Nanobody mutations against an HTH LytTR-type domain-containing protein

Target, a bacterial HTH LytTR-type domain-containing protein: MGNVLDIPRAPVTTVTGLRPRVHRRPRVSRVVARRNKSLVFLDPKKIWAFEAADRLTFVHSREGRFAIDLSLAAIEASFGRALFRVHRNWVVNLAYVKELERVMGGTSLTIGGDLERGEQTIRAPVSHDRAKALRNVLLKNATGLRNL

Starting nanobody, numbered sequentially along the chain: QVQLVESGGGLVQAGGSLRLSCAVSGRTFVFTNVGWFRQAPGKEREFVATINIDKGTTLYADSVKGRFTISRDTAKNMVFLQMNSLKIEDTALYYCAVSRYTITSTANVDRFYSYWGQGTQVTVSS

Structure prediction before any mutation:
Amino acid sequence: MGNVLDIPRAPVTTVTGLRPRVHRRPRVSRVVARRNKSLVFLDPKKIWAFEAADRLTFVHSREGRFAIDLSLAAIEASFGRALFRVHRNWVVNLAYVKELERVMGGTSLTIGGDLERGEQTIRAPVSHDRAKALRNVLLKNATGLRNL
Amino acid sequence: QVQLVESGGGLVQAGGSLRLSCAVSGRTFVFTNVGWFRQAPGKEREFVATINIDKGTTLYADSVKGRFTISRDTAKNMVFLQMNSLKIEDTALYYCAVSRYTITSTANVDRFYSYWGQGTQVTVSS
């Protein structure tokens, strides 16, 4: 499942003691994040969600959370339709949504690995005003149950 | 917005027992796991045990299996660590912590926990 989080880039002309070569740069294929004092390079296709917390933005994946310098608004503007804003503080990758549940206190979304295999997941809140839109997006072209 | 308060620490002889409590309050509905960690003087913090709040599934560090039991009271938003057959090497500051992640492995697990208590001291004497 290939949800690519690309940022368009201008072409780059390189000059290194030889005639300049014009080459087409691929779209950005990595997300660079921080954990403590190290840089972490993440495959956009494996990102589960983005969270705004504590004046920072975090990316969530199987390996945990990491800080990045983009706002949620910038993330939404730069990446494709696989991302969906579920809460003012959360943008999720729809490819990794596993369960939508109404619980006491609100609507909860489970994101991540395979539930049947007991793989790791993360839980995110869905704001009240986004729940219907999220349900509609998740159920579009879906099968299995009737009259949802 | 989340508060964690540990209690139940103290001084106990080797072979004895203690029961730690962790009260979790605030916006709790998005957390899936509550865990216990410990840190002895001069050592790195280490994982002790975790429980999935919804499923009741538990994981333990090898060093405490068979001696410690983690449990929950979901109605009161409390998690407990029953520590039996205590050894001198169990002496540490014990912390509870909460995670939005389901916890499926004990390796490098502390990075999945977002909020931490202040800790409660456990001292085991010979």

All complexes were modeled, and all binding outcomes are predictions rather than measurements.

1. Y101W, in the binder's CDR3, scored far below the starting design, which remained the parent. The tyrosine had lain against target W48, G64, Q120 and I122 and hydrogen-bonded to H60 and the G64 backbone. With tryptophan, the binder could not be placed reliably. The larger ring, which lacks the hydroxyl, probably could not reproduce that fit.

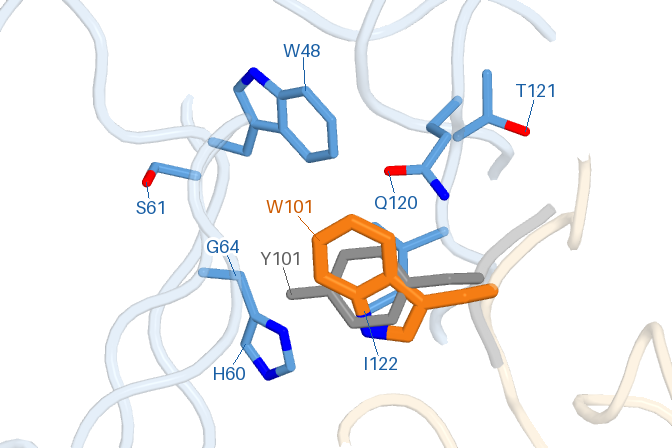
Y101W near target W48, H60, G64 and I122, with the old side chain gray, the new one orange and target residues blue. Throughout, dashed lines are the polar contacts of just the one model drawn; some don't hold up in repeat predictions, and the text doesn't count them.

2. D54E, in the binder's CDR2, raised computed binding. Both aspartate and glutamate formed a salt bridge with target R123, so the extra methylene may have let the charges pair more comfortably. In CDR3, binder T104 also gained contact with target G118 and a hydrogen bond from its backbone to Q120. This variant became the parent.

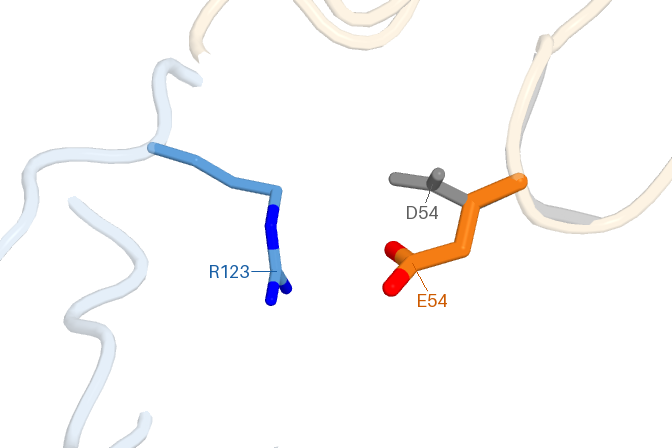
D54E beside target R123, with the old binder laid onto the new pose.

3. Y101F underperformed the parent by a wide margin in silico and was dropped. Phenylalanine kept the ring but lacked the hydroxyl available for hydrogen bonds to target H60 and the G64 backbone, and no dependable binding mode emerged. Since only one oxygen had been removed, the result suggested that this site needed a polar tip as well as an aromatic surface.

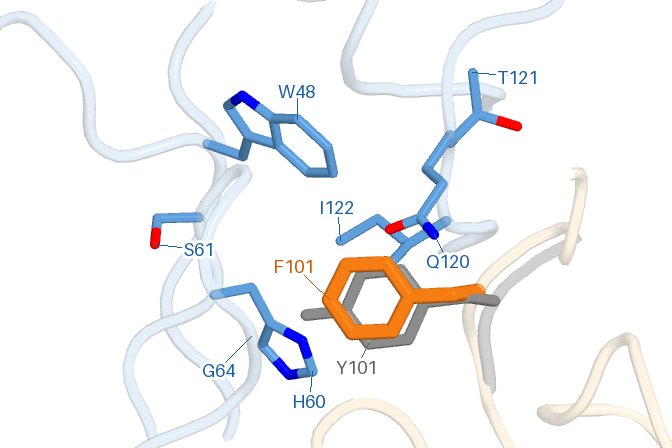
Y101F among target W48, H60, S61, G64 and I122.

4. S105Q, in CDR3, left computed binding essentially unchanged. The serine's backbone had hydrogen-bonded to target Q120, whereas the glutamine only grazed that residue. Binder T104 lost its own backbone bond to Q120, while Y101 gained a hydrogen bond to the target S61 backbone. These changes may have offset one another, and the parent was kept.

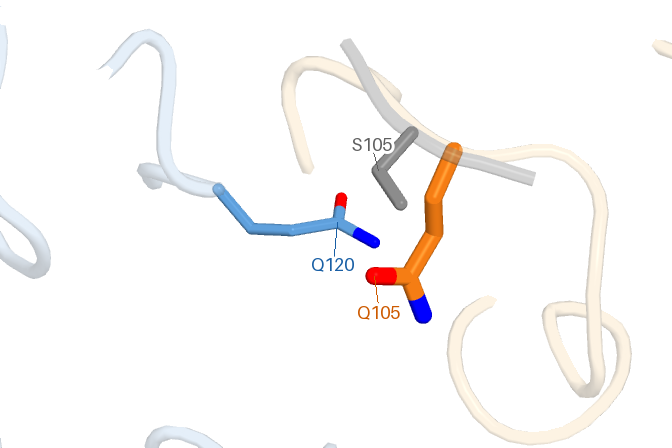
S105Q next to target Q120.

5. Y101L was expected to be a much weaker binder than the parent and was discarded. Leucine offered neither a flat ring to lie against target W48, H60, G64 and I122 nor a group to replace the tyrosine's hydrogen bonds. The binder's placement again became uncertain, so hydrophobic bulk alone appeared insufficient.

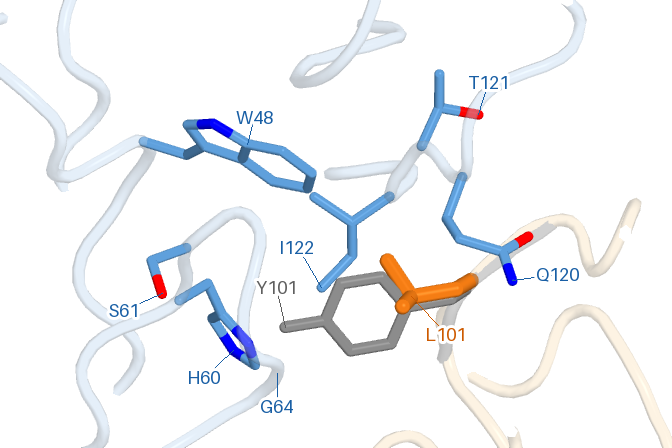
Y101L near target W48, H60, G64 and I122, with the variant laid onto the earlier design's pose.

6. I103N, in CDR3, scored about level with the parent. The isoleucine had made only marginal contact with target Q120. Asparagine rested against Q120, bonded to it through its backbone and also hydrogen-bonded to the G118 backbone. However, the pose shifted, and binder T104 lost its contacts with those same two residues. The interactions seemed mostly to have moved between neighbors, and the mutation was not kept.

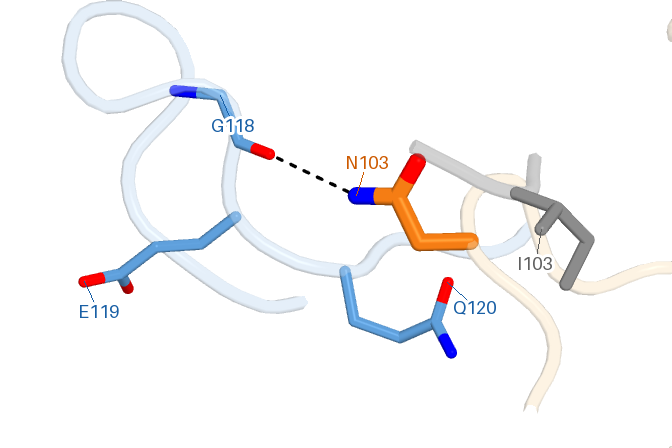
I103N beside the target loop of G118, E119 and Q120.

7. R111N, in CDR3, outperformed the parent in silico. The arginine had formed a salt bridge with target E63 but also sat near the positive charge of R35. Asparagine hydrogen-bonded to the E63 backbone, paired backbone to backbone with R65 and lay against F66. Relief of the repulsion and closer pairing with this target strand plausibly outweighed both the lost salt bridge and binder Y101's lost contacts with G64. The variant became the parent.

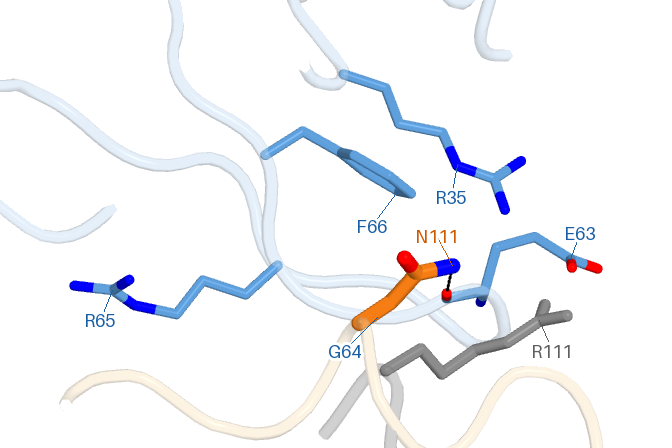
R111N with target R35, E63, R65 and F66.

8. F112L, in CDR3, lowered computed binding and was not carried forward. The phenylalanine had spanned target E63, G64 and Q120, while leucine retained only G64. Binder T104 lost hold of target G118, and R100 lost a hydrogen bond to the R123 backbone. New contacts between binder F29 and target V103, G105 and P125 did not compensate. The broad ring probably covered this loop surface better than a branched side chain.

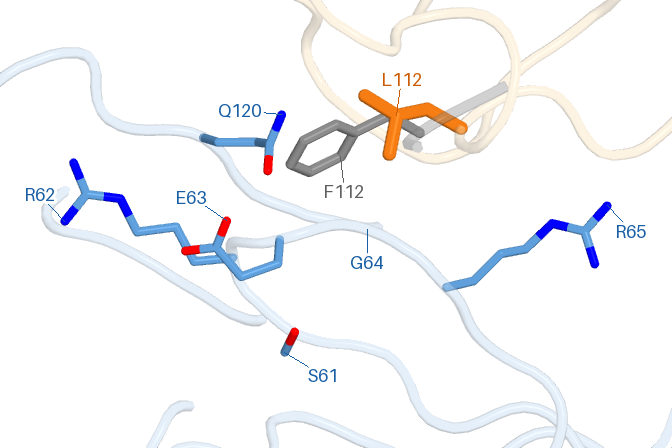
F112L near target E63, G64 and Q120.

9. Y101G scored far below the parent, which was retained. Removing the side chain erased the contact with target W48 and the hydrogen bond to H60, leaving only faint contact with Q120, T121 and I122. Binder R100 and T102 gained hydrogen bonds to the target backbone, but these did not rescue the variant. Together with the other substitutions here, this pointed to tyrosine as an anchor that needed both ring and hydroxyl.

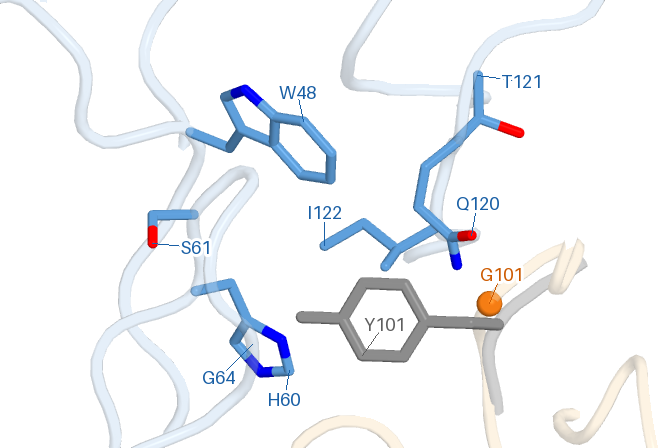
Y101G facing target W48, H60, T121 and I122.

10. N111D and S114G, made together in CDR3, underperformed in silico. Aspartate gained a salt bridge with target R35 and kept the R65 backbone pairing and F66 contact, but lost the bond to the E63 backbone. Glycine gave up the serine's hydrogen bond to R65. The cost could have come from the missing hydroxyl, a more flexible loop or an acid placed near target E63, and the two mutations could not be separated. Neither was kept.

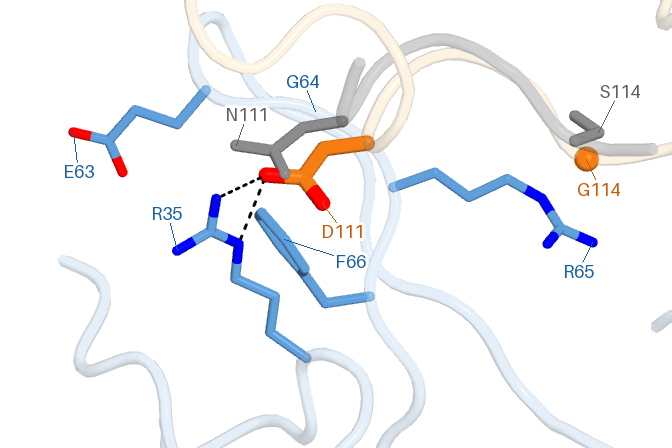
N111D and S114G with target R35, E63, R65 and F66.

11. T104A, in CDR3, was expected to be a stronger binder and became the parent. Alanine kept the contact with target G118 and the bond from its own backbone to Q120, while giving up the threonine's other hydrogen bonds to that loop. Binder Y101 gained contact with target R65, but R100 lost I122 and R123, and Y115 lost target D54. The contacts did not readily explain the gain, though a smaller side chain may have let the loop settle more easily.

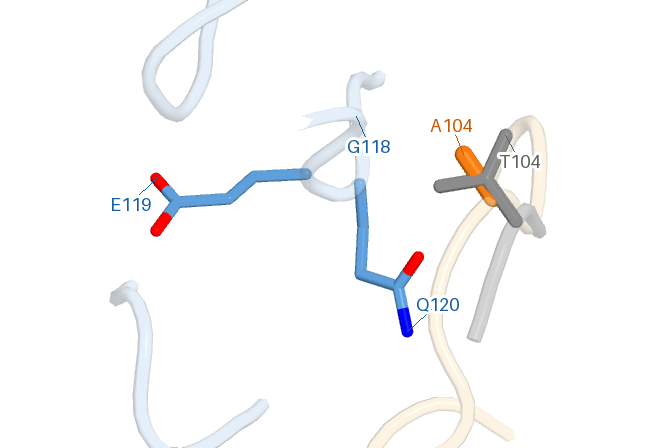
T104A beside target G118, E119 and Q120.

12. With R100Q, in CDR3, computed binding stayed about the same. The arginine had formed a salt bridge with target E51 while lying close to the like-charged R65. Neutral glutamine hydrogen-bonded to both and touched I122. Losing an attraction along with a repulsion may have been an even trade, and the parent did not change.

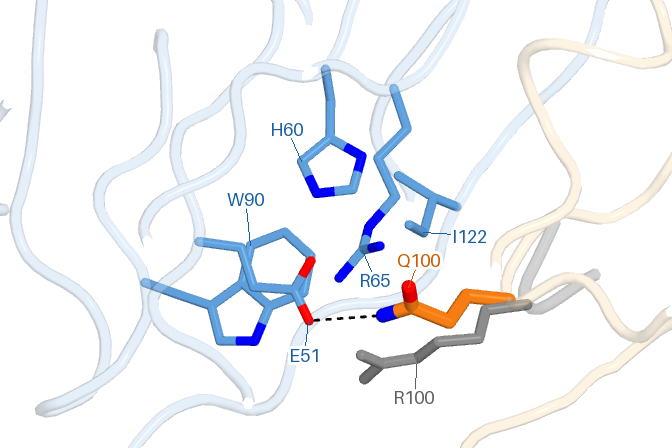
R100Q among target E51, R65 and I122.

13. R100Q combined with V109Y, also in CDR3, scored above the parent. Glutamine again replaced the salt bridge with hydrogen bonds to target E51 and R65. The valine had only brushed target Q120, and the new tyrosine made no lasting target contact. Binder Y101 gained hydrogen bonds to the S61 and G64 backbones while losing contact with R65 and T121. Because R100Q alone had been neutral, V109Y appeared to supply the gain, at least alongside Q100, perhaps by shaping CDR3. Both mutations were carried forward.

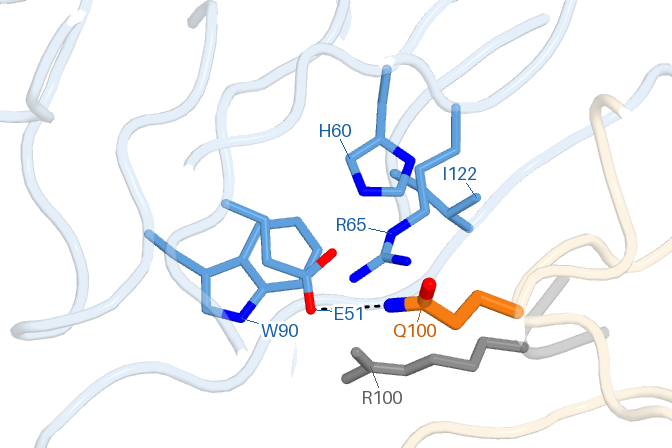
R100Q with target E51, H60, R65, W90 and I122.

14. R27M in CDR1, paired with F112L, was expected to be a weaker binder, so the parent was kept. Binder R27 had lain against target A53 and formed a salt bridge with target D54, and uncharged methionine held neither. Leucine only skimmed the E63 and G64 surface that phenylalanine had covered, and binder Y101 and T102 lost interactions with Q120. F112L had already been unfavorable alone, so the share due to R27M remained unclear.

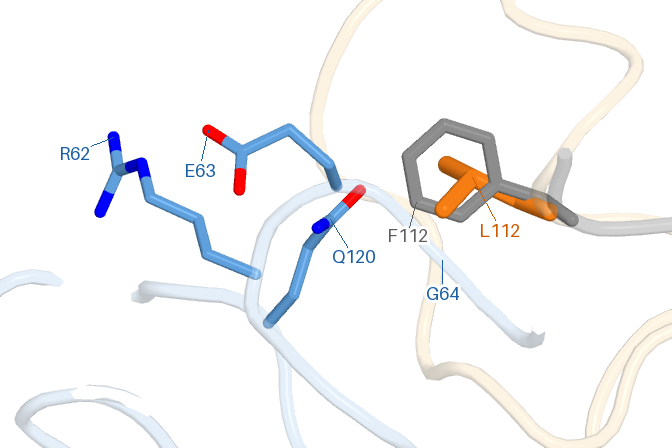
F112L beside target R62, E63, G64 and Q120.

15. R27H together with F112Y lowered computed binding. Histidine, shorter than arginine and mostly neutral, lost the contacts with target A53 and D54. Tyrosine preserved the ring's contact with E63 and G64, reached Q120 and added a hydrogen bond to the R62 backbone, while binder T102 lost a bond to Q120. The missing salt bridge was a plausible cause, but neither mutation was tested alone. Both were dropped.

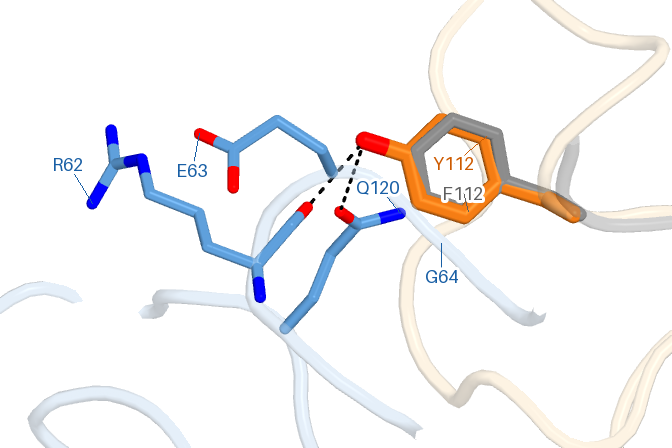
F112Y near target R62, E63, G64 and Q120.

16. T102Q, in CDR3, scored far below the parent and was not kept. The threonine had fitted closely against target T121, with hydrogen bonds to its side chain and backbone and to Q120. Glutamine retained the backbone pairing and a bond to T121 and reached R123, but lost the close fit and some of the hydrogen bonds. Binder Q100 also lost its bond to target R65, and Y115 its bonds to target D54 and R65. The short, branched threonine probably helped hold CDR3 in register with the target strand.

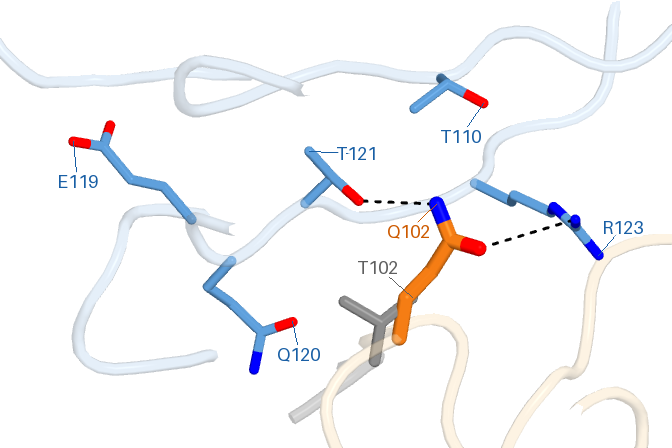
T102Q with target Q120, T121 and R123.

The best design was variant 13, which carried D54E, R100Q, T104A, V109Y and R111N. It scored far above the starting nanobody, and its interface was predicted with confidence.

Final sequence: QVQLVESGGGLVQAGGSLRLSCAVSGRTFVFTNVGWFRQAPGKEREFVATINIEKGTTLYADSVKGRFTISRDTAKNMVFLQMNSLKIEDTALYYCAVSQYTIASTANYDNFYSYWGQGTQVTVSS

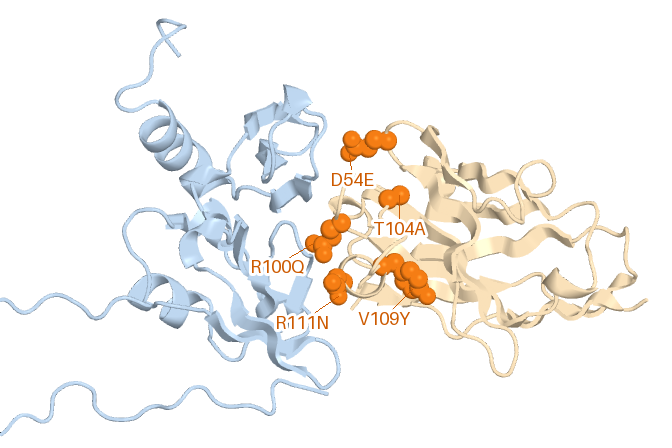
The final complex, with the target pale blue, the binder pale orange and side chains that differ from the start as orange spheres.

For this target, the predictions favored an interface carried mainly by CDR3. Binder position 101 needed tyrosine, with its ring against target W48, H60 and I122 and hydrogen bonds to H60 and the adjoining loop backbone. Position 102 favored a compact threonine paired with the target strand at T121, and position 112 favored phenylalanine over leucine for covering E63 and G64.

Where the target mixed positive and negative charges, neutral amides fitted well in the models. Asparagine was preferred to arginine at binder position 111, near target R35 and E63, and glutamine matched arginine at 100, between E51 and R65. Charge pairs flanked this core, with binder E54 meeting target R123 and binder R27 meeting target D54, although R27 was never tested alone. Binder S114 and Y115 added hydrogen bonds to target R65. Alanine at 104 and, alongside Q100, tyrosine at 109 were favored for reasons that may have been indirect.

The predictions argued most strongly against replacing binder Y101 or lengthening T102 to glutamine, and also against trading the ring at 112 for leucine. New hydrogen bonds or salt bridges were not enough to raise computed binding when they came at the expense of existing contacts.